# Side-chain edits in a minibinder against DndB

The target is the DNA sulfur modification protein DndB from Mesobacillus maritimus, possibly a single domain of it.

Target sequence: MKTHHTSSMHSMTFIPVPELAHLFSEGKIKLREVCPAHVKSLKHYILNNLEQKQVFLSPLIAHVDAGNVHDWKKEDLSMIDGSHRIKAIVQLNEILKLKSKGEDLYQKREREALLNILEDSAIPIQLYSGLPLKNQNQLYLDINALEQQISTIKKSLSGKKKKGQTDQSNPWTISLARQEPGA

Starting binder sequence: MSLLELLRQLLQQAKEPFGIEPDQVEELERRLQEMREDAEEVDKTGDLAGPAEIVRRAWRFVFEVVQRR

The predicted pose of the binder on its target:
């Protein structure tokens, strides 16, 4: 059916970490409620994978409130999915910019190398426009419910012996196995 | 723009940041083409969660291909 135009419903691109942090610092990103424990787990995952010089995260999902998905960086964004990932990235970016107490030259070089890798990273983002708030909330609930169903299936298949695996902060595991209701 | 076209744009943007080689691009294009029917069905249904699922599936292909190194 071609009467539905998709040009203004959604778009997809990448957001570099420095731009994400900048938009967040200007108050342009409205987050949903986050669980601090999940944010901490994501920070550990990201940090551990920065040493491999690549960080893969599930795509962010946002609504461009003013409707202009093509100029979305100048607009306010309401997050539908990815609030924990944004919080983790922003917090880790701030931590890596600050000299640690008692930091020696080797630690400084290591911190700066990790910062460079993080700031060279980008995250896929899906952008929606024209969604009433109720539809944004329903999409949030649908995404969260789907991820919880997938987590339940994985636990059943594994025999529920791997209770510690969800603590590994793997973005695919976290994205598929989110267990906090408020995420 | 169709969901499949958006995914191809995402792949193009991912090539340089993730060091995707030409043979890996060919594999990713084949996997995206295998998703064609699912992507077209999602475009027709208007289901808001469907596009998100398709994009996550495609991005997982990128992750798997890059991780083989």

Every structure and outcome here is a computed prediction, and no binding has been measured.

## Leu48 to Gln and Ala49 to Glu

This mutant changes Leu48 to Gln and Ala49 to Glu, and the predicted verdict is strongly destabilizing for binding. In the binder's helix 3, Leu48 rests against target Leu131, Asn135 and Leu139, while Ala49 grazes target Leu139, Asp142 and Ile143. The mutant cannot be placed reliably. An acid near target Asp142 may be unfavorable, but the edits cannot be separated. The starting design remains the running best.

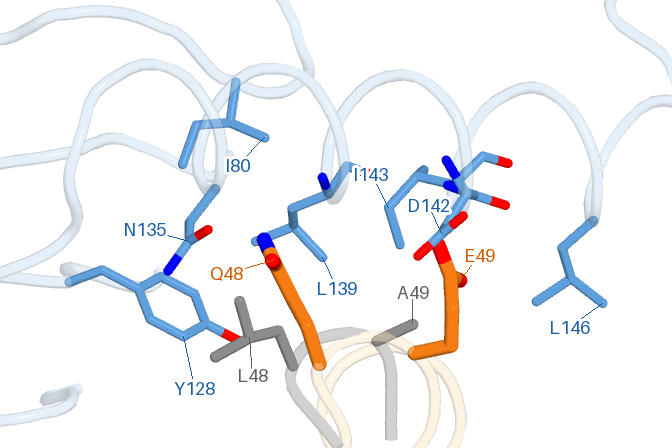
Leu48 to Gln and Ala49 to Glu are overlaid on the earlier pose near target Leu139 and Asp142, with old side chains gray, new ones orange and target residues blue. These views use one predicted model apiece and draw its polar contacts as dashes; the text goes by what most predictions agree on, which may be fewer bonds.

## Ser2 to Thr and Leu48 to Arg

The short version for Ser2 to Thr with Leu48 to Arg: much worse predicted binding. Binder Ser2, in the N-terminal loop, has no lasting target contact, whereas Leu48 adds a backbone hydrogen bond with target Tyr128 to its packing. No dependable complex emerges to show which edit does the damage, and both are dropped.

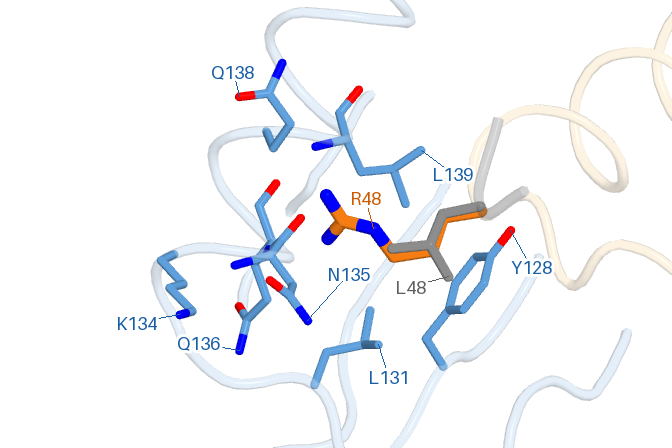
Leu48 to Arg is overlaid on the earlier pose beside target Tyr128, Leu131 and Leu139.

## Arg57 to Gln

Adding Arg57 to Gln is expected to leave binding about the same. Neither side chain at this helix 3 position engages the target steadily. The pose moves, bringing binder Arg60 against target Phe56 and drawing binder Phe18 and Val66 away from it. These exchanges may roughly cancel, and the running best is unchanged.

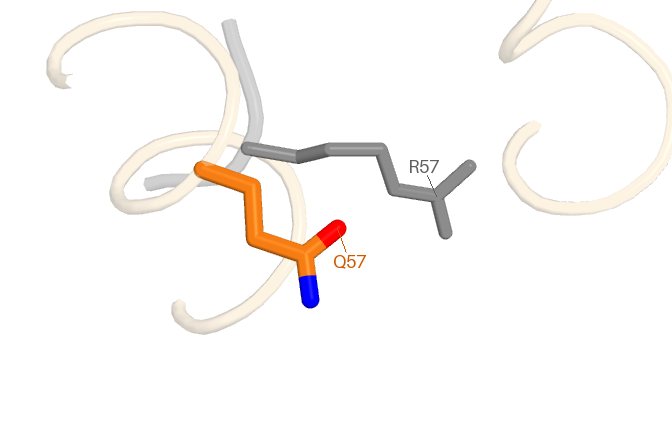
Arg57 to Gln is shown with no target residue near enough to draw.

## Gln13 to Gly and Val55 to Ile

For Gln13 to Gly with Val55 to Ile, the computed verdict is stabilizing for binding. In helix 1, glycine gives up the glutamine's hydrogen bond to target Thr13 and only brushes target Phe14. In helix 3, isoleucine keeps the valine's contacts with target Met12 and Gln126 but leaves Pro59 as the pose adjusts. The larger hydrophobic group may fit better, though the contacts offer no clear explanation. Both edits enter the running best.

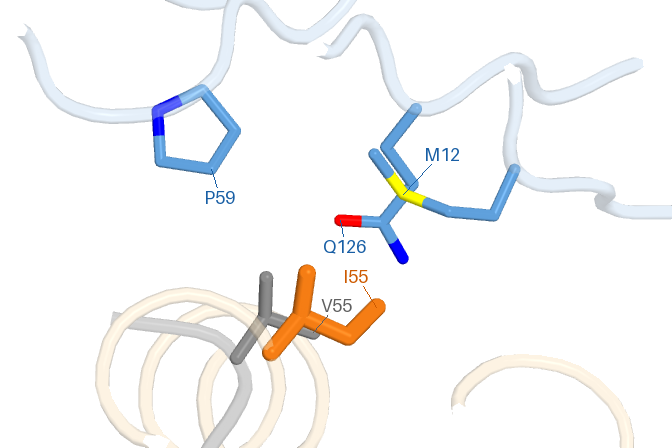
Val55 to Ile is shown with target Met12, Pro59 and Gln126.

## Leu48 to Tyr and Phe63 to Tyr

In short, Leu48 to Tyr with Phe63 to Tyr gives far poorer predicted binding. Binder Tyr48 retains the leucine's contacts with target Leu131 and Leu139, reaches Asn135 and restores the backbone hydrogen bond to Tyr128. Binder Tyr63, late in helix 3, lies against target Phe56 as the phenylalanine does. These contacts do not account for the loss, and neither edit is kept.

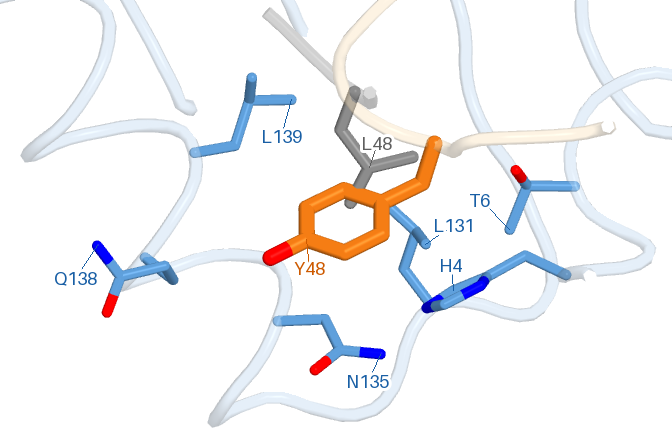
Leu48 to Tyr is shown beside target Leu131, Asn135 and Leu139.

## Leu10 to Met and Phe63 to Ile

Introducing Leu10 to Met and Phe63 to Ile is predicted to make binding much weaker. Binder Leu10, in helix 1, covers target Met12 and Phe14, and binder Phe63 meets target Phe56. The mutant has no trustworthy placement. Both replacements are hydrophobic, so shape may matter at one or both sites. The running best stands.

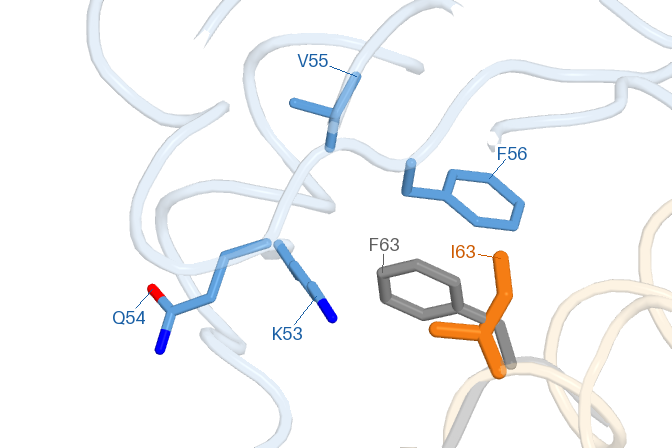
Phe63 to Ile is overlaid on the earlier pose near target Val55 and Phe56.

## Arg56 to Ile and Glu64 to Ile

The change is Arg56 to Ile with Glu64 to Ile, and the modelled verdict is severely destabilizing for binding. Both sit in helix 3, where Arg56 hydrogen-bonds to target Ser58 and leans on target Trp172, while Glu64 makes no regular contact. The mutant's position is uncertain. Isoleucine lacks arginine's reach and hydrogen-bond donors, a plausible cost, although either edit could contribute. Both are discarded.

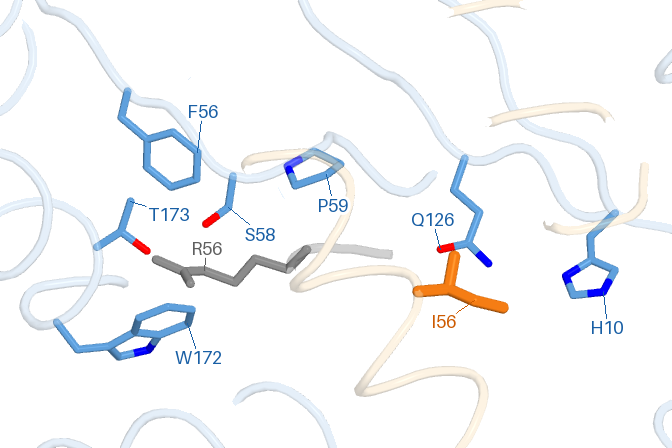
Arg56 to Ile is overlaid on the earlier pose near target Ser58 and Trp172.

## Pro17 to Val

The short version for Pro17 to Val: better predicted binding. The proline, in helix 1, has no persistent contact, whereas valine nestles against target Phe14 and Ala122. The gain probably comes from covering this nonpolar surface, and restoring a backbone NH may also steady the helix. Val17 joins the running best.

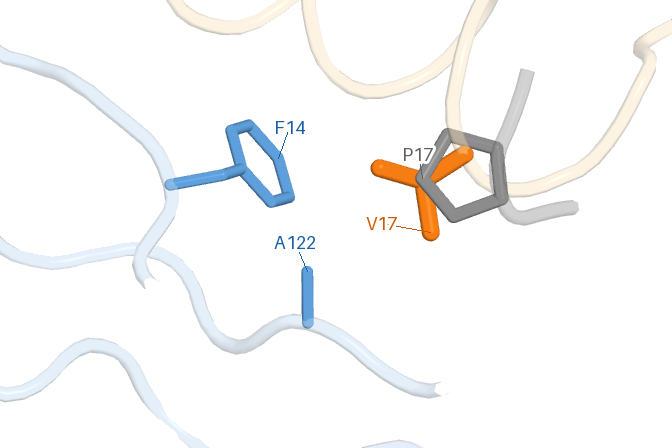
Pro17 to Val is shown near target Phe14 and Ala122, with the old binder overlaid on the new pose.

## Leu6 to Phe and Leu10 to Glu

Adding Leu6 to Phe and Leu10 to Glu is expected to weaken binding greatly. These helix 1 leucines lie along a target strand, Leu6 against His10, Ser11 and Met12, and Leu10 against Met12 and Phe14. The mutant finds no convincing pose. Burying a carboxylate on nonpolar side chains is probably costly, and the bulkier Phe6 may also interfere. Neither edit is retained.

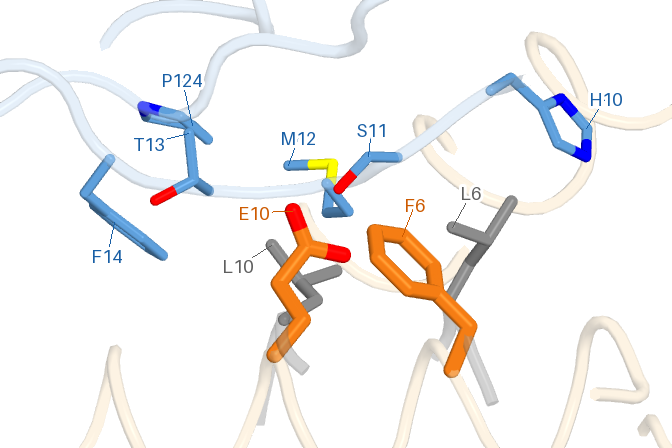
Leu6 to Phe and Leu10 to Glu are overlaid on the earlier pose along target His10, Met12 and Phe14.

## Phe18 to Glu and Leu48 to Met

On Phe18 to Glu with Leu48 to Met, the predicted verdict is heavily destabilizing for binding. Binder Phe18, in helix 1, touches target Phe56, while binder Leu48 sits on target Leu131 and Leu139. The new arrangement is too uncertain to read. Trading an aromatic contact for a charge is a likely cause, but the methionine's share is unknown. The running best stays.

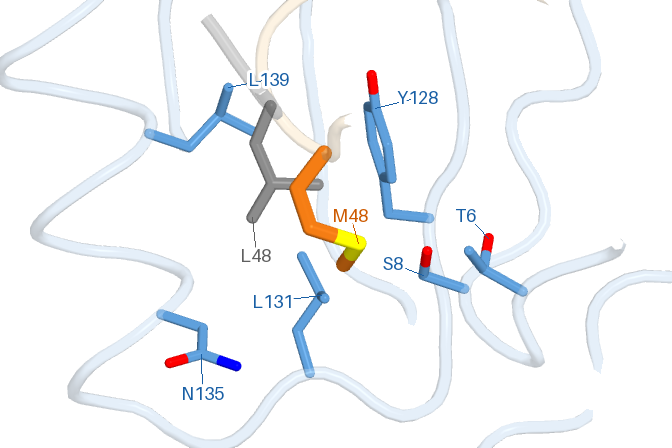
Leu48 to Met is shown with target Tyr128, Leu131 and Leu139.

## Ala49 to Asp

Put briefly, Ala49 to Asp means worse predicted binding. The alanine only skims target Leu139, Asp142 and Leu146. Aspartate presses against target Asp142, bringing negative charges together, and neighboring binder Leu48 loses touch with target Leu139. Repulsion is the natural inference, and it fits the earlier mutant carrying Glu49. Alanine is kept.

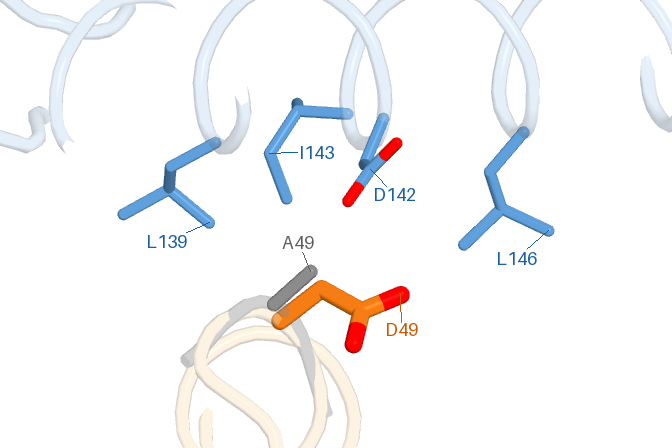
Ala49 to Asp is shown among target Leu139, Asp142, Ile143 and Leu146.

## Trp59 to His

Putting Trp59 to His into the binder is predicted to make binding far weaker. From helix 3, the tryptophan spans target Phe14, Phe56, Pro59 and Pro124 and hydrogen-bonds to the backbone of target Leu57. Histidine loses that bond and the Phe14 contact, and the binder moves, parting its Val66 from target Phe56. The smaller ring apparently cannot fill the site, so Trp59 stays.

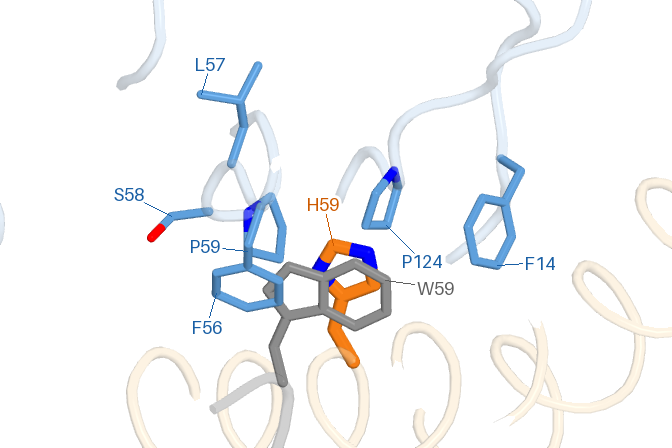
Trp59 to His is shown among target Phe14, Phe56, Leu57, Pro59 and Pro124.

## Phe18 to Tyr

Here the change is Phe18 to Tyr, and the computed verdict is stabilizing for binding. Tyrosine preserves the ring contact with target Phe56 and adds a hydrogen bond to the backbone of target Val55. The hydroxyl plausibly supplies a polar attachment without sacrificing packing. Tyr18 passes into the running best.

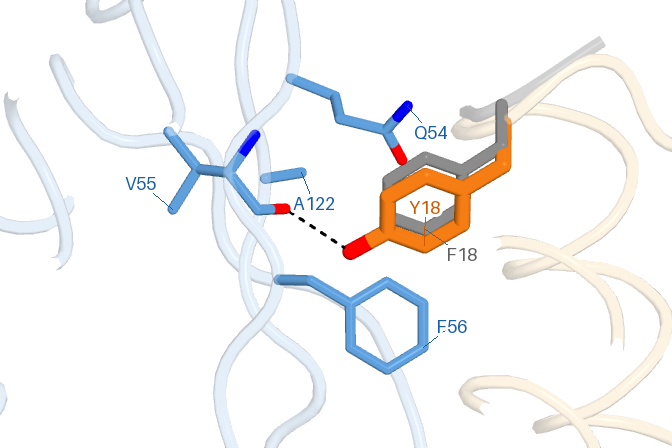
Phe18 to Tyr is shown beside target Val55 and Phe56.

## Pro51 to Gln and Phe63 to His

The short version for Pro51 to Gln with Phe63 to His: improved predicted binding. In helix 3, Pro51 touches target His10, whereas Gln51 hydrogen-bonds to target Gln126 and Tyr128. Binder His63 maintains a ring against target Phe56. The new bonds may outweigh the loss of the backbone bond from binder Leu48 to target Tyr128, but neither edit is tested alone. Both are carried forward.

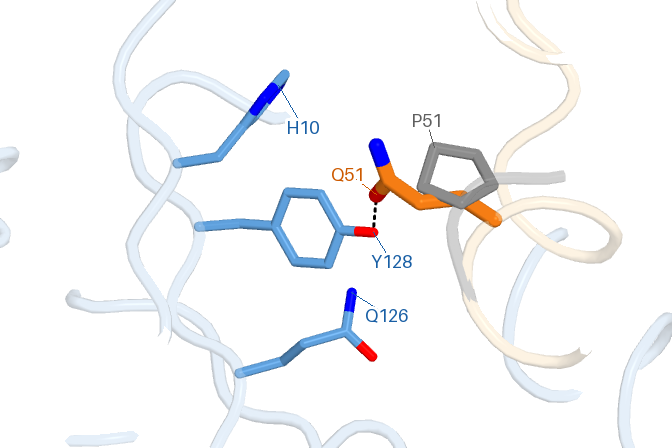
Pro51 to Gln is shown with target His10, Gln126 and Tyr128.

## Ala14 to Gly and Arg56 to Ser

Adding Ala14 to Gly and Arg56 to Ser is expected to make binding weaker. At position 14 in helix 1, both residues only graze target Phe14. Binder Arg56 now forms a salt bridge with target Asp81 and contacts Trp172, although it lies near the positive Arg85. In a shifted pose, serine merely brushes target Pro59 and Ile174. The lost bridge may matter, as may glycine's tendency to loosen helices. The running best is unchanged.

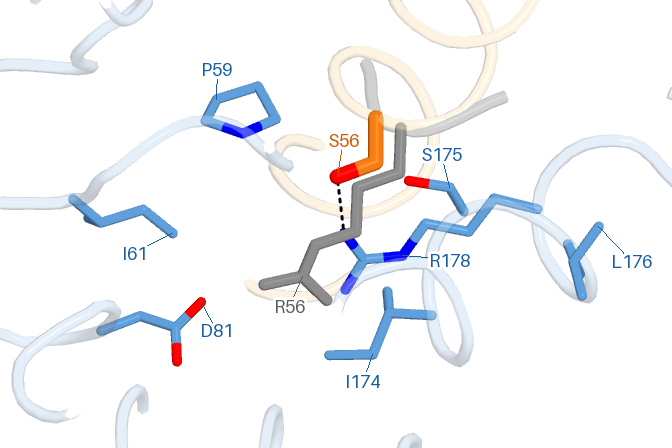
Arg56 to Ser is shown near target Pro59, Asp81 and Ile174.

## Leu10 to Tyr and Leu48 to Arg

For Leu10 to Tyr with Leu48 to Arg, the modelled verdict is stabilizing for binding. Binder Tyr10 keeps the contacts with target Met12 and Phe14 and extends to Pro124. Binder Arg48 still lies on target Leu131 and Leu139, presumably through its aliphatic stem, and also meets Tyr128. Meanwhile, binder Trp59 trades target Phe14 and Pro124 for Leu57 and Ser58, and binder Gln51 loses its bond to target Gln126.

Broader coverage may explain the gain. Arg48 also appears in the much poorer mutant with Thr2, so its value may depend on the surrounding sequence. Both edits join the running best.

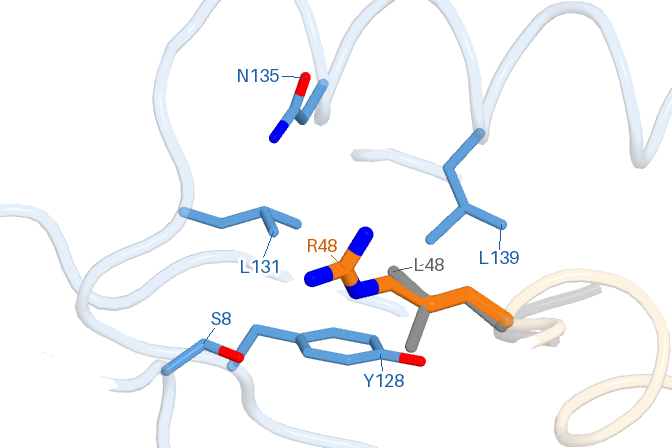
Leu48 to Arg is shown against target Tyr128, Leu131 and Leu139.

## Tyr18 to Ala

In brief, Tyr18 to Ala gives much worse predicted binding. The tyrosine now bridges target Phe14 and Phe56, while alanine holds on to neither, and binder Gln9 loses a hydrogen bond to the backbone of target Met12. This lone edit suggests that the ring is an anchor, consistent with the mutant carrying Glu18. Tyr18 is retained.

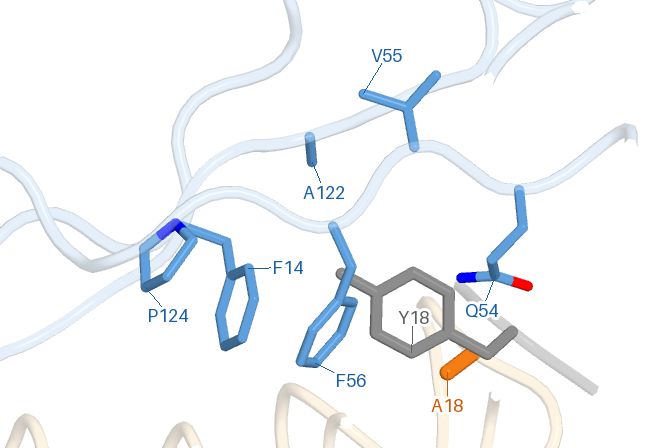
Tyr18 to Ala is shown near target Phe14 and Phe56.

## Met1 to Ser and Ser2 to Thr

Adding Met1 to Ser and Ser2 to Thr is predicted to weaken binding sharply. Binder Met1 only grazes target His10, Ser2 has no stable contact, and the mutant cannot be positioned with confidence. Such sparse contacts do not explain the result. Both mutants containing Thr2 fare very poorly, perhaps because the start of helix 1 is disturbed, but that edit is never isolated. Neither edit is kept.

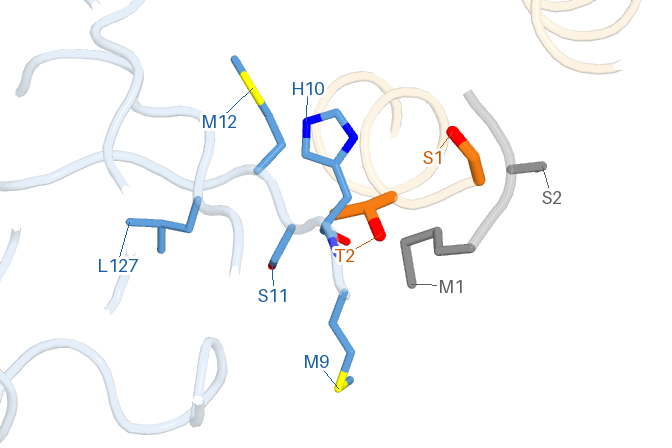
Met1 to Ser and Ser2 to Thr are overlaid on the earlier pose near target Met9, His10 and Ser11.

## The resulting design

The overall best carries Leu10 to Tyr, Gln13 to Gly, Pro17 to Val, Phe18 to Tyr, Leu48 to Arg, Pro51 to Gln, Val55 to Ile and Phe63 to His. It is predicted to bind far better than the starting design, with a confidently modelled interface.

Final binder sequence: MSLLELLRQYLQGAKEVYGIEPDQVEELERRLQEMREDAEEVDKTGDRAGQAEIIRRAWRFVHEVVQRR

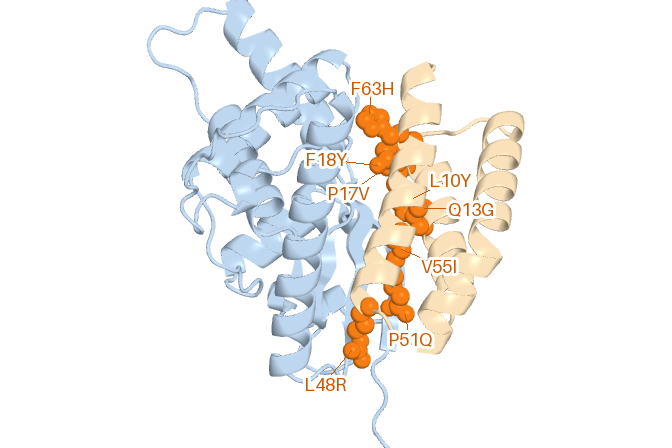
The whole final complex shows the target in pale blue, the binder in pale orange and the side chains that differ from the start as orange spheres.

## What DndB wants from a binder

The predictions favor broad coverage of target Met12, Phe14 and Phe56. The clearest evidence supports tryptophan at binder position 59, an aromatic ring at 18, preferably tyrosine, and a compact hydrophobic residue such as valine at 17. Binder Leu6, Tyr10, Ile55, Val62 and His63 complete this surface, though their individual contributions are not isolated.

Nearby, the predictions favor a hydrogen-bonding side chain such as glutamine at binder position 51, facing target Tyr128, and a long, positive arginine at 56, within reach of target Asp81 or Glu147. Leucine or, in the final context, arginine at binder position 48 covers target Leu131 and Leu139. These preferences rest on paired edits and are less certain.

The predictions disfavor an acid at binder position 49 beside target Asp142, where alanine serves, and smaller side chains at 18 or 59. More tentatively, they argue against acids on the nonpolar surface at binder positions 10 and 18, and against altering the binder's Met1 and Ser2.